The target is archaeal 30S ribosomal protein S17, an RNA-binding component of the small ribosomal subunit. The site is a patch of beta strands and neighbouring loops, where small hydrophobic side chains lie among charged ones. The binder is a nanobody with three binding loops, CDR1 to CDR3, and numbering runs sequentially along each chain, not by an antibody scheme.

Target sequence: MMATCNDEKCFKHGSIKLRGGTIEGVVVSDKGRRTVIVERPLVKYISKYERSARRNSRIAAHNPDCIGAKEGDAVKISECRKLSRTKAWSVVEITKKAERGS

Starting nanobody: QVQLVESGGGSAQPGGSLRLSCAVSGSSFDALLMGWFRQAPGKQRELVARIYMSTGGANYADSVKGRFTISRDNGWNTVYLQSNSLKPEDSAVYYCNVAAYDYRPDSIELYWGQGTQVTVSS

Predicted complex (target, then binder):
Amino acid sequence: MMATCNDEKCFKHGSIKLRGGTIEGVVVSDKGRRTVIVERPLVKYISKYERSARRNSRIAAHNPDCIGAKEGDAVKISECRKLSRTKAWSVVEITKKAERGS
Amino acid sequence: QVQLVESGGGSAQPGGSLRLSCAVSGSSFDALLMGWFRQAPGKQRELVARIYMSTGGANYADSVKGRFTISRDNGWNTVYLQSNSLKPEDSAVYYCNVAAYDYRPDSIELYWGQGTQVTVSS
């Protein structure tokens, strides 16, 4: 048994297939079981002015145990089919960990 | 692109107070999450307090609940840690941390301050 998880919704060790590209955000809640809330701004490309409009989105994403993203981490998430009523994304990678031991 | 300037550290007597500040500057970024971590000699860095910049909501380590308060200014470019009822165990280097969406290169970046020493004498 290699480093696998028993999560049927894990894209690596379960049956869930990811649909395409990734977006990046920060984990703002890790309180749910195998679920994180990821926040990122919704922004237009700005070529001439610094800001035209600013909104944030909060996206519920599946958090496989083998990834284990925590509040404060920078993560990439990818869209998948609906896993629950509000969850159609999965964490695929922690790009930057918020806290580490020395 | 993003710079952090910490201030407000120093010495205090037990039961005293200090107010730490972290000013964030730079262009083409949105701060999403800011907070304070601390590290005492021989220990791992630990979270002290965190504020969500969009809502103003805050989380605290159990060891500081009721004694420390994190807040942000109206411009959302400065975060404060009001540290009351200080104990010798609060002595550590305190680091400001920012999780920011950096529009160049269009990613989440984590920035750390240089650290400010807090010393609570017995």

All structures and outcomes here are computed predictions, not measurements. Each candidate is built from, and compared with, the best design so far, called the reference. Mutations are always in the nanobody.

What does proline in place of Ser54 do in CDR2? Result: it is predicted to destabilize the complex, and the starting design remains the reference. Serine hydrogen bonds to the target's Glu39, while the candidate cannot be placed reliably. Proline lacks the hydroxyl and also constrains the backbone, which may distort the loop.

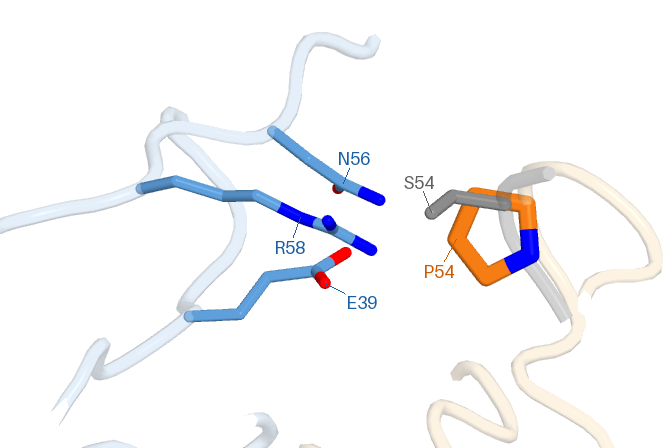
Proline in place of Ser54, laid onto the earlier pose near target Glu39, Asn56 and Arg58, with the old side chain gray, the new one orange and target residues blue. Throughout, dashed lines are the polar contacts of just the one model drawn; some don't hold up in repeat predictions, and the text doesn't count them.

How does phenylalanine in place of Tyr101 fare in CDR3? Result: the modelled interface improves, and this candidate becomes the reference. Tyrosine hydrogen bonds to the target's Arg40 and rests on its Pro41. Phenylalanine packs against both, and the binder's Ser54 gains contact with target Asn56. Ring packing apparently makes up for the lost hydrogen bond.

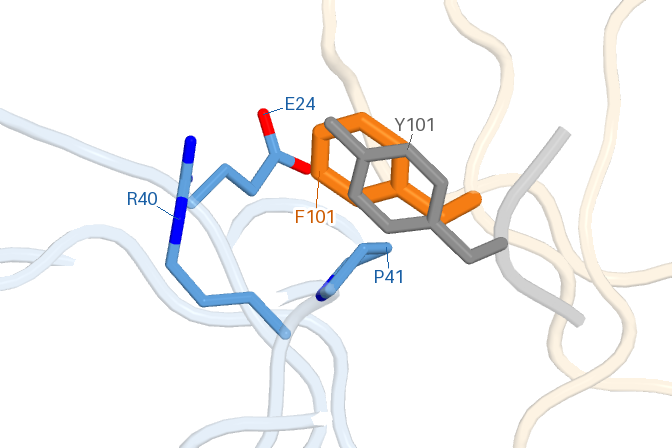
Phenylalanine in place of Tyr101, with target Glu24, Arg40 and Pro41.

What follows from proline in place of Ala31, valine in place of Leu32 and glycine in place of Tyr52? Result: the candidate is a poorer predicted binder and is dropped. In CDR1, position 31 loses its backbone hydrogen bond to target Arg54, and valine keeps target Val26 but trades Pro41 for Glu39. In CDR2, glycine gives up tyrosine's packing and hydrogen bonds with target Val28 and Glu71. No one mutation can be singled out.

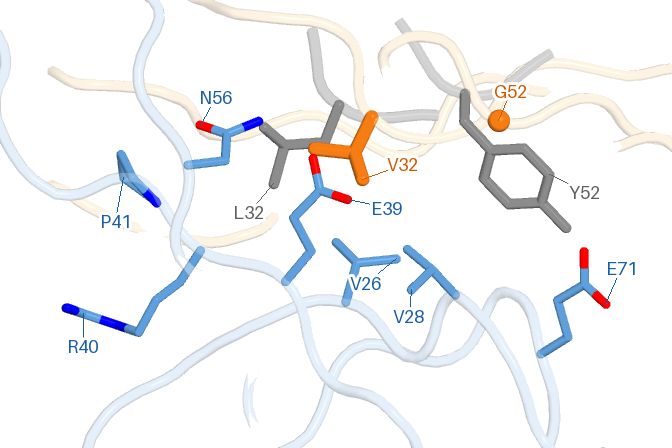
Valine in place of Leu32 and glycine in place of Tyr52, with target Val26, Val28, Glu39, Pro41 and Glu71.

What about arginine in place of Gly57 in CDR2? Result: predicted binding is about the same, so the reference stands. Where glycine has no lasting contact, arginine hydrogen bonds to the backbone of target Val28 and forms a salt bridge with Glu71. However, the binder's Arg50 loses its own hold on that glutamate, so one arginine may simply be replacing another.

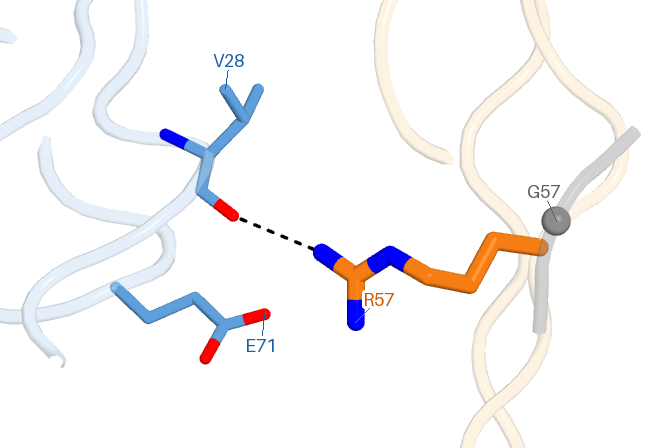
Arginine in place of Gly57, with target Val28 and Glu71.

How does the binder respond to glycine in place of Asp30 and serine in place of Ala99? Result: the modelled interface deteriorates sharply, and neither is kept. Asp30 in CDR1 forms a salt bridge with target Arg54, whereas Ala99 in CDR3 only grazes target Val26. The candidate has no dependable pose. Losing the charge pair is a plausible cause, though the mutations are not separated.

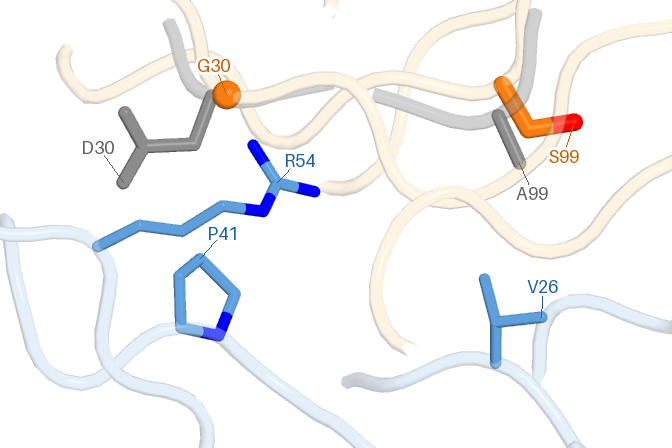
Glycine in place of Asp30 and serine in place of Ala99, with target Val26, Pro41 and Arg54.

What comes of alanine in place of Leu33, tryptophan in place of Tyr52 and glutamine in place of Leu110? Result: a much poorer predicted binder, which is set aside. In the reference, Leu33 brushes target Val26, Val27 and Gly72, Tyr52 engages target Val28 and Glu71, and Leu110 lies against target Lys96. With all three loops altered, the binding arrangement is uncertain and the cause cannot be assigned.

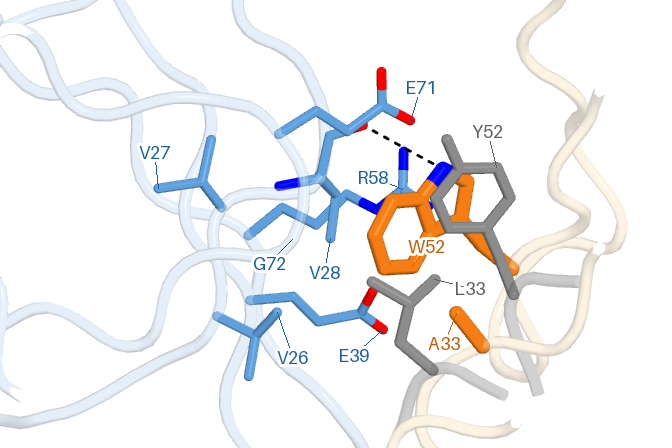
Tryptophan in place of Tyr52 and alanine in place of Leu33, with target Val26, Val27, Val28, Glu71 and Gly72.

What is the effect of lysine in place of Leu32? Result: it is predicted to destabilize the complex severely, leaving the reference unchanged. Leucine sits on the target's Val26 and Pro41, and no trustworthy pose emerges with lysine. A charged group is probably costly to bury against this nonpolar pair.

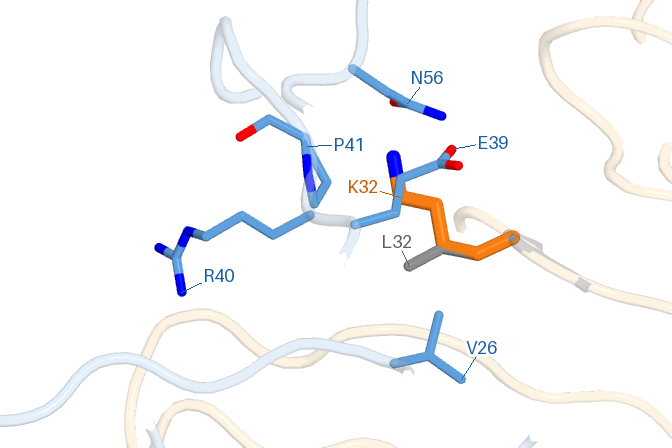
Lysine in place of Leu32, laid onto the earlier pose near target Val26, Glu39, Arg40 and Pro41.

And phenylalanine in place of Leu33? Result: the modelled interface deteriorates badly, so leucine stays. It makes only glancing contact with target Val26, Val27 and Gly72, yet the candidate cannot be positioned with confidence. The ring may crowd the interface or disturb CDR1; light contact need not mean spare room.

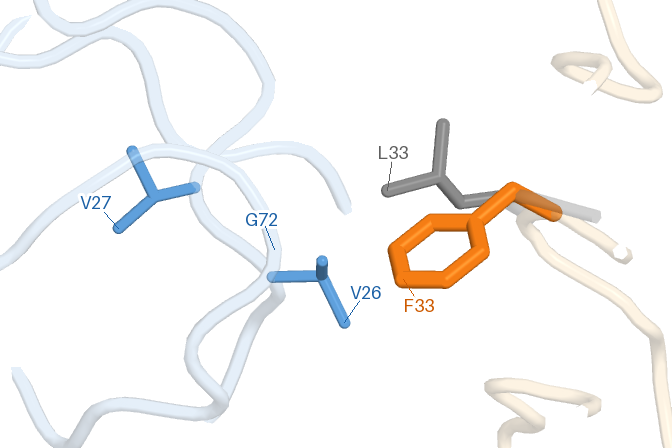
Phenylalanine in place of Leu33, with target Val26, Val27 and Gly72.

How does glycine in place of Tyr52 behave on its own? Result: it is predicted to stabilize the complex, and becomes part of the reference. Tyrosine's contacts with target Val28 and Glu71 vanish, and the binder's Leu32 leaves target Pro41, while its Ala99 settles onto target Val26. These contacts do not readily explain the gain. It does suggest that the CDR1 mutations were the burden when glycine appeared earlier.

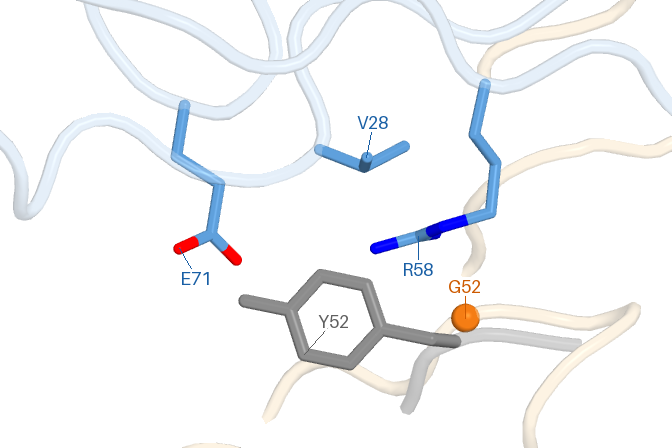
Glycine in place of Tyr52, with target Val28, Arg58 and Glu71.

What happens with phenylalanine in place of Gly52, arginine in place of Gly57 and phenylalanine in place of Leu110? Result: the candidate is a better predicted binder, and all three carry forward. Phe52 restores packing on target Val28 and Glu71, without a hydroxyl. Phe110 extends CDR3's contact from target Lys96 to Ala74 and Ala98, while Arg57 finds no stable partner. Elsewhere, the binder's Tyr103 meets target Lys44. Added nonpolar contact may help, but the credit cannot be divided.

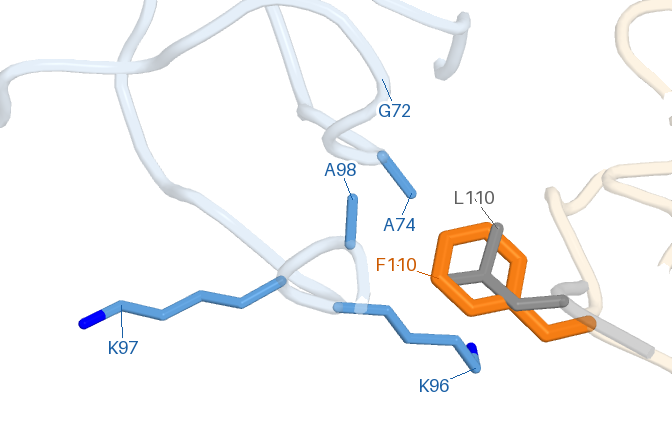
Phenylalanine in place of Leu110, with target Ala74, Lys96 and Ala98.

Does valine in place of Ile108 matter in CDR3? Result: the modelled interface is essentially unchanged, and the reference keeps isoleucine. Both residues make backbone hydrogen bonds with target Glu24 and Lys96 and pack along Glu24, Gly25, Val26 and Ala74. Isoleucine's extra carbon appears dispensable.

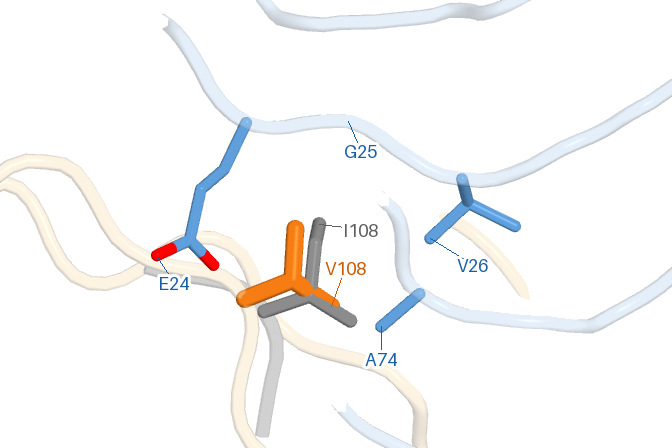
Valine in place of Ile108, with target Glu24, Gly25, Val26 and Ala74.

What does glutamate in place of Phe110 bring? Result: it is predicted to destabilize the complex and is not kept. Glutamate forms a salt bridge with target Lys96 but gives up the ring's contacts with Ala74 and Ala98. The binder's Glu109 also loses its salt bridge to that lysine, and Ile108 its backbone bond. The new charge seems to compete for a partner that is already occupied.

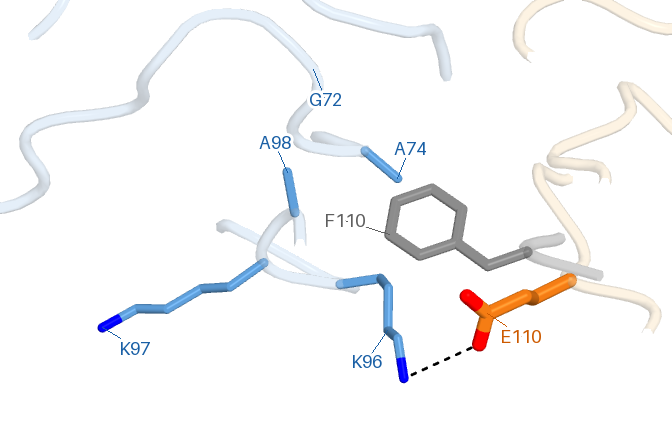
Glutamate in place of Phe110, with target Ala74, Lys96 and Ala98.

How about alanine in place of Ser54? Result: predicted binding holds level, and serine is retained. Its hydrogen bonds to target Glu39 and Arg58 give way to faint contact with Glu39 and Asn56. The hydroxyl thus seems to add little, which suggests that proline's earlier problem lay in its shape or rigidity.

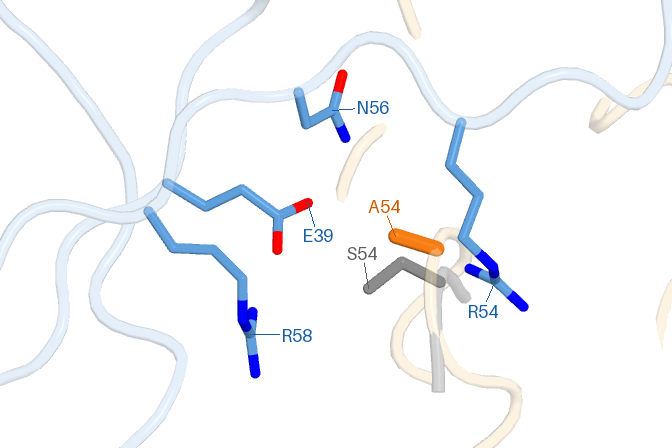
Alanine in place of Ser54, with target Glu39, Asn56 and Arg58.

What does tyrosine in place of Phe101 do in this setting? Result: there is no appreciable change in the modelled interface, so the reference stands. Packing on target Arg40 turns back into a hydrogen bond, and contact with Pro41 persists. Phenylalanine's earlier advantage seems to depend on the surrounding design.

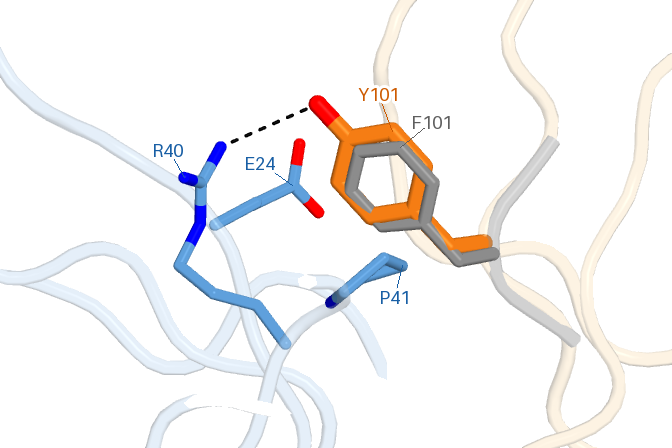
Tyrosine in place of Phe101, with target Glu24, Arg40 and Pro41.

How do arginine in place of Ala99 and valine in place of Ile108 work together? Result: the modelled interface improves, giving a new reference. Alanine hardly reaches target Val26, but arginine hydrogen bonds to the backbone of target Gly72 and to both backbone and side chain of Ser102. The framework's Phe37, Arg45 and Leu47 also gain contacts with the target's tail, at Arg100 and Ser102. Valine preserves isoleucine's contacts and was neutral alone, so arginine is the likelier source of the gain.

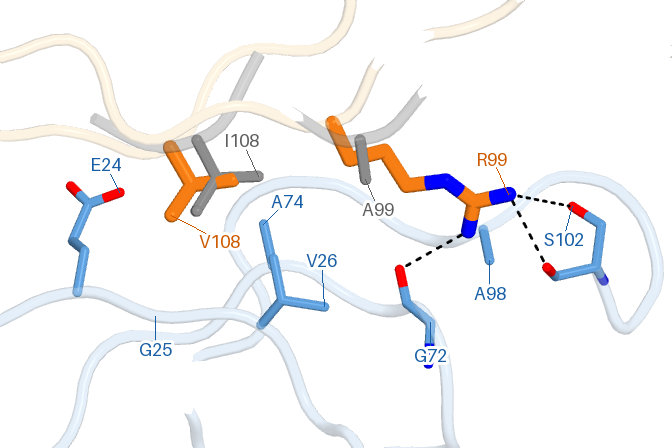
Valine in place of Ile108 and arginine in place of Ala99, with target Glu24, Val26, Gly72, Ala74 and Ser102.

What of threonine in place of Arg50 and leucine in place of Phe52? Result: this CDR2 pair makes a poorer predicted binder and is discarded. Arginine's salt bridge with target Glu71 and hydrogen bond to the Ser102 backbone disappear, and leucine keeps target Val28 but not Glu71. The newly gained framework contacts with the tail go too. The shorter side chains may lack the necessary reach, though their separate effects are unknown.

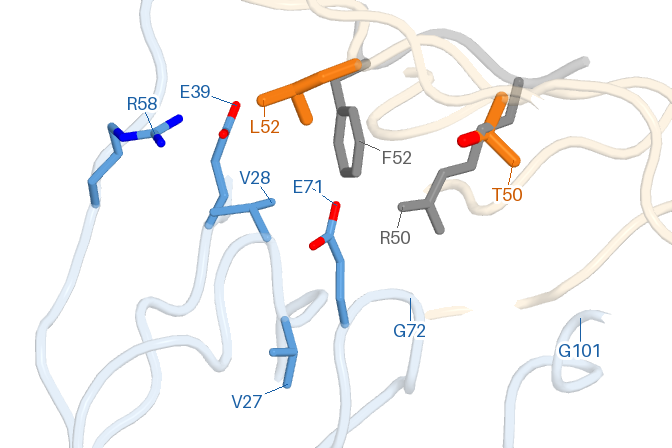
Leucine in place of Phe52 and threonine in place of Arg50, with target Val28, Glu71 and Gly72.

What happens when tyrosine in place of Phe101 joins glutamate in place of Phe110? Result: the pair is predicted to destabilize the complex greatly, and the reference is unchanged. Tyrosine keeps target Arg40 and Pro41, adding a hydrogen bond. Glutamate loses target Ala74 and touches Lys96 without a salt bridge, while framework contacts with target Arg100 and Ser102 slip away. The earlier single mutations point to glutamate as the main liability.

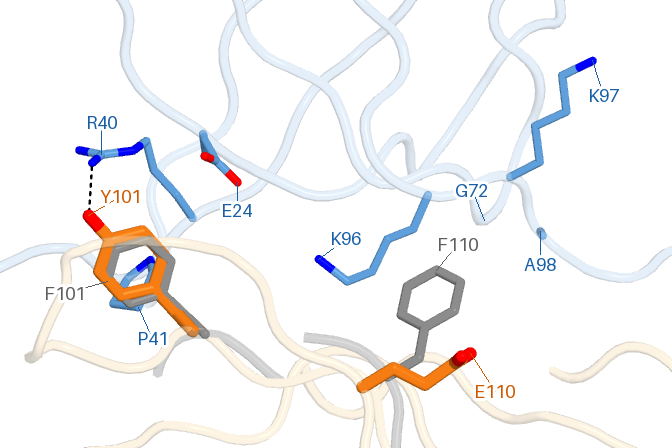
Tyrosine in place of Phe101 and glutamate in place of Phe110, with target Arg40, Pro41 and Lys96.

How do threonine in place of Phe101 and serine in place of Tyr103 fare? Result: the modelled interface deteriorates steeply, and both rings stay. Together the rings cover target Arg40, Pro41 and Lys44; without them, no convincing pose is found. Small polar side chains probably cannot cover that surface, although either mutation could dominate.

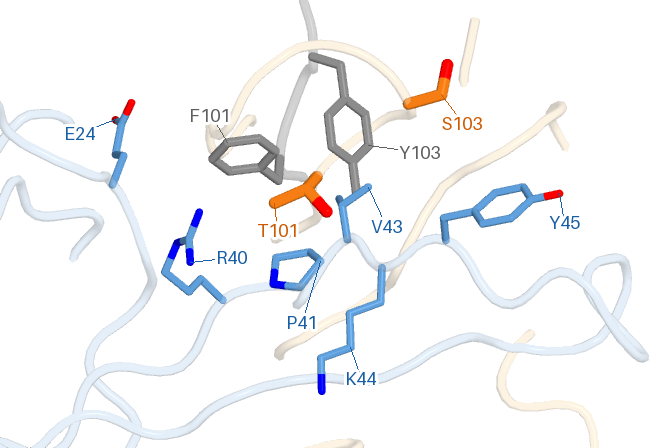
Threonine in place of Phe101 and serine in place of Tyr103, with target Arg40, Pro41 and Lys44.

The best design overall is the reference that gained Arg99 and Val108, and it also carries Phe52, Arg57, Phe101 and Phe110. It is a far better predicted binder than the start, with a confidently modelled interface in which Arg57 now engages target Val28 and Glu71.

Final nanobody: QVQLVESGGGSAQPGGSLRLSCAVSGSSFDALLMGWFRQAPGKQRELVARIFMSTGRANYADSVKGRFTISRDNGWNTVYLQSNSLKPEDSAVYYCNVRAFDYRPDSVEFYWGQGTQVTVSS

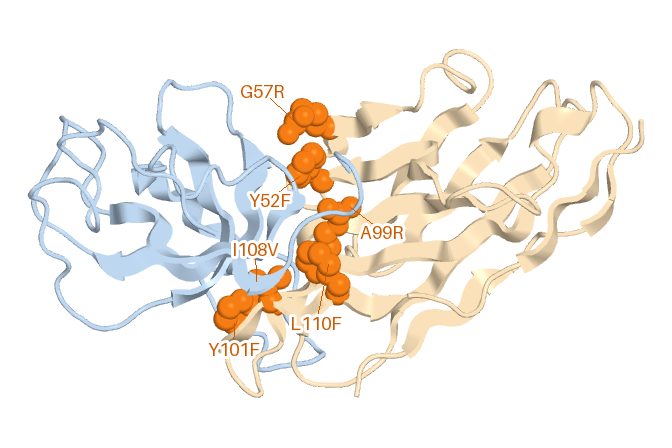
The whole final complex, with the target pale blue, the binder pale orange and side chains that differ from the start as orange spheres.

For this target, the predictions favor nonpolar packing bordered by well-placed charges. In CDR3, that means aromatic rings at 101 and 103 over target Arg40, Pro41 and Lys44, valine or isoleucine at 108 along the Glu24 to Val26 strand, and phenylalanine at 110 against Ala74 and Lys96. In CDR1, leucine suits both 32, on target Val26, and 33. Phenylalanine fits position 52 in the best design, although glycine's showing suggests a ring is not essential.

The favored charges are the binder's Asp30 facing target Arg54, Arg50 facing target Glu71 and Glu109 facing target Lys96, with Arg99 reaching toward the target's tail. Support for these comes from contacts and combined mutations, so it is less direct. The predictions argue against lysine at 32, phenylalanine at 33, proline at 54, glutamate at 110, and shrinking both rings at 101 and 103.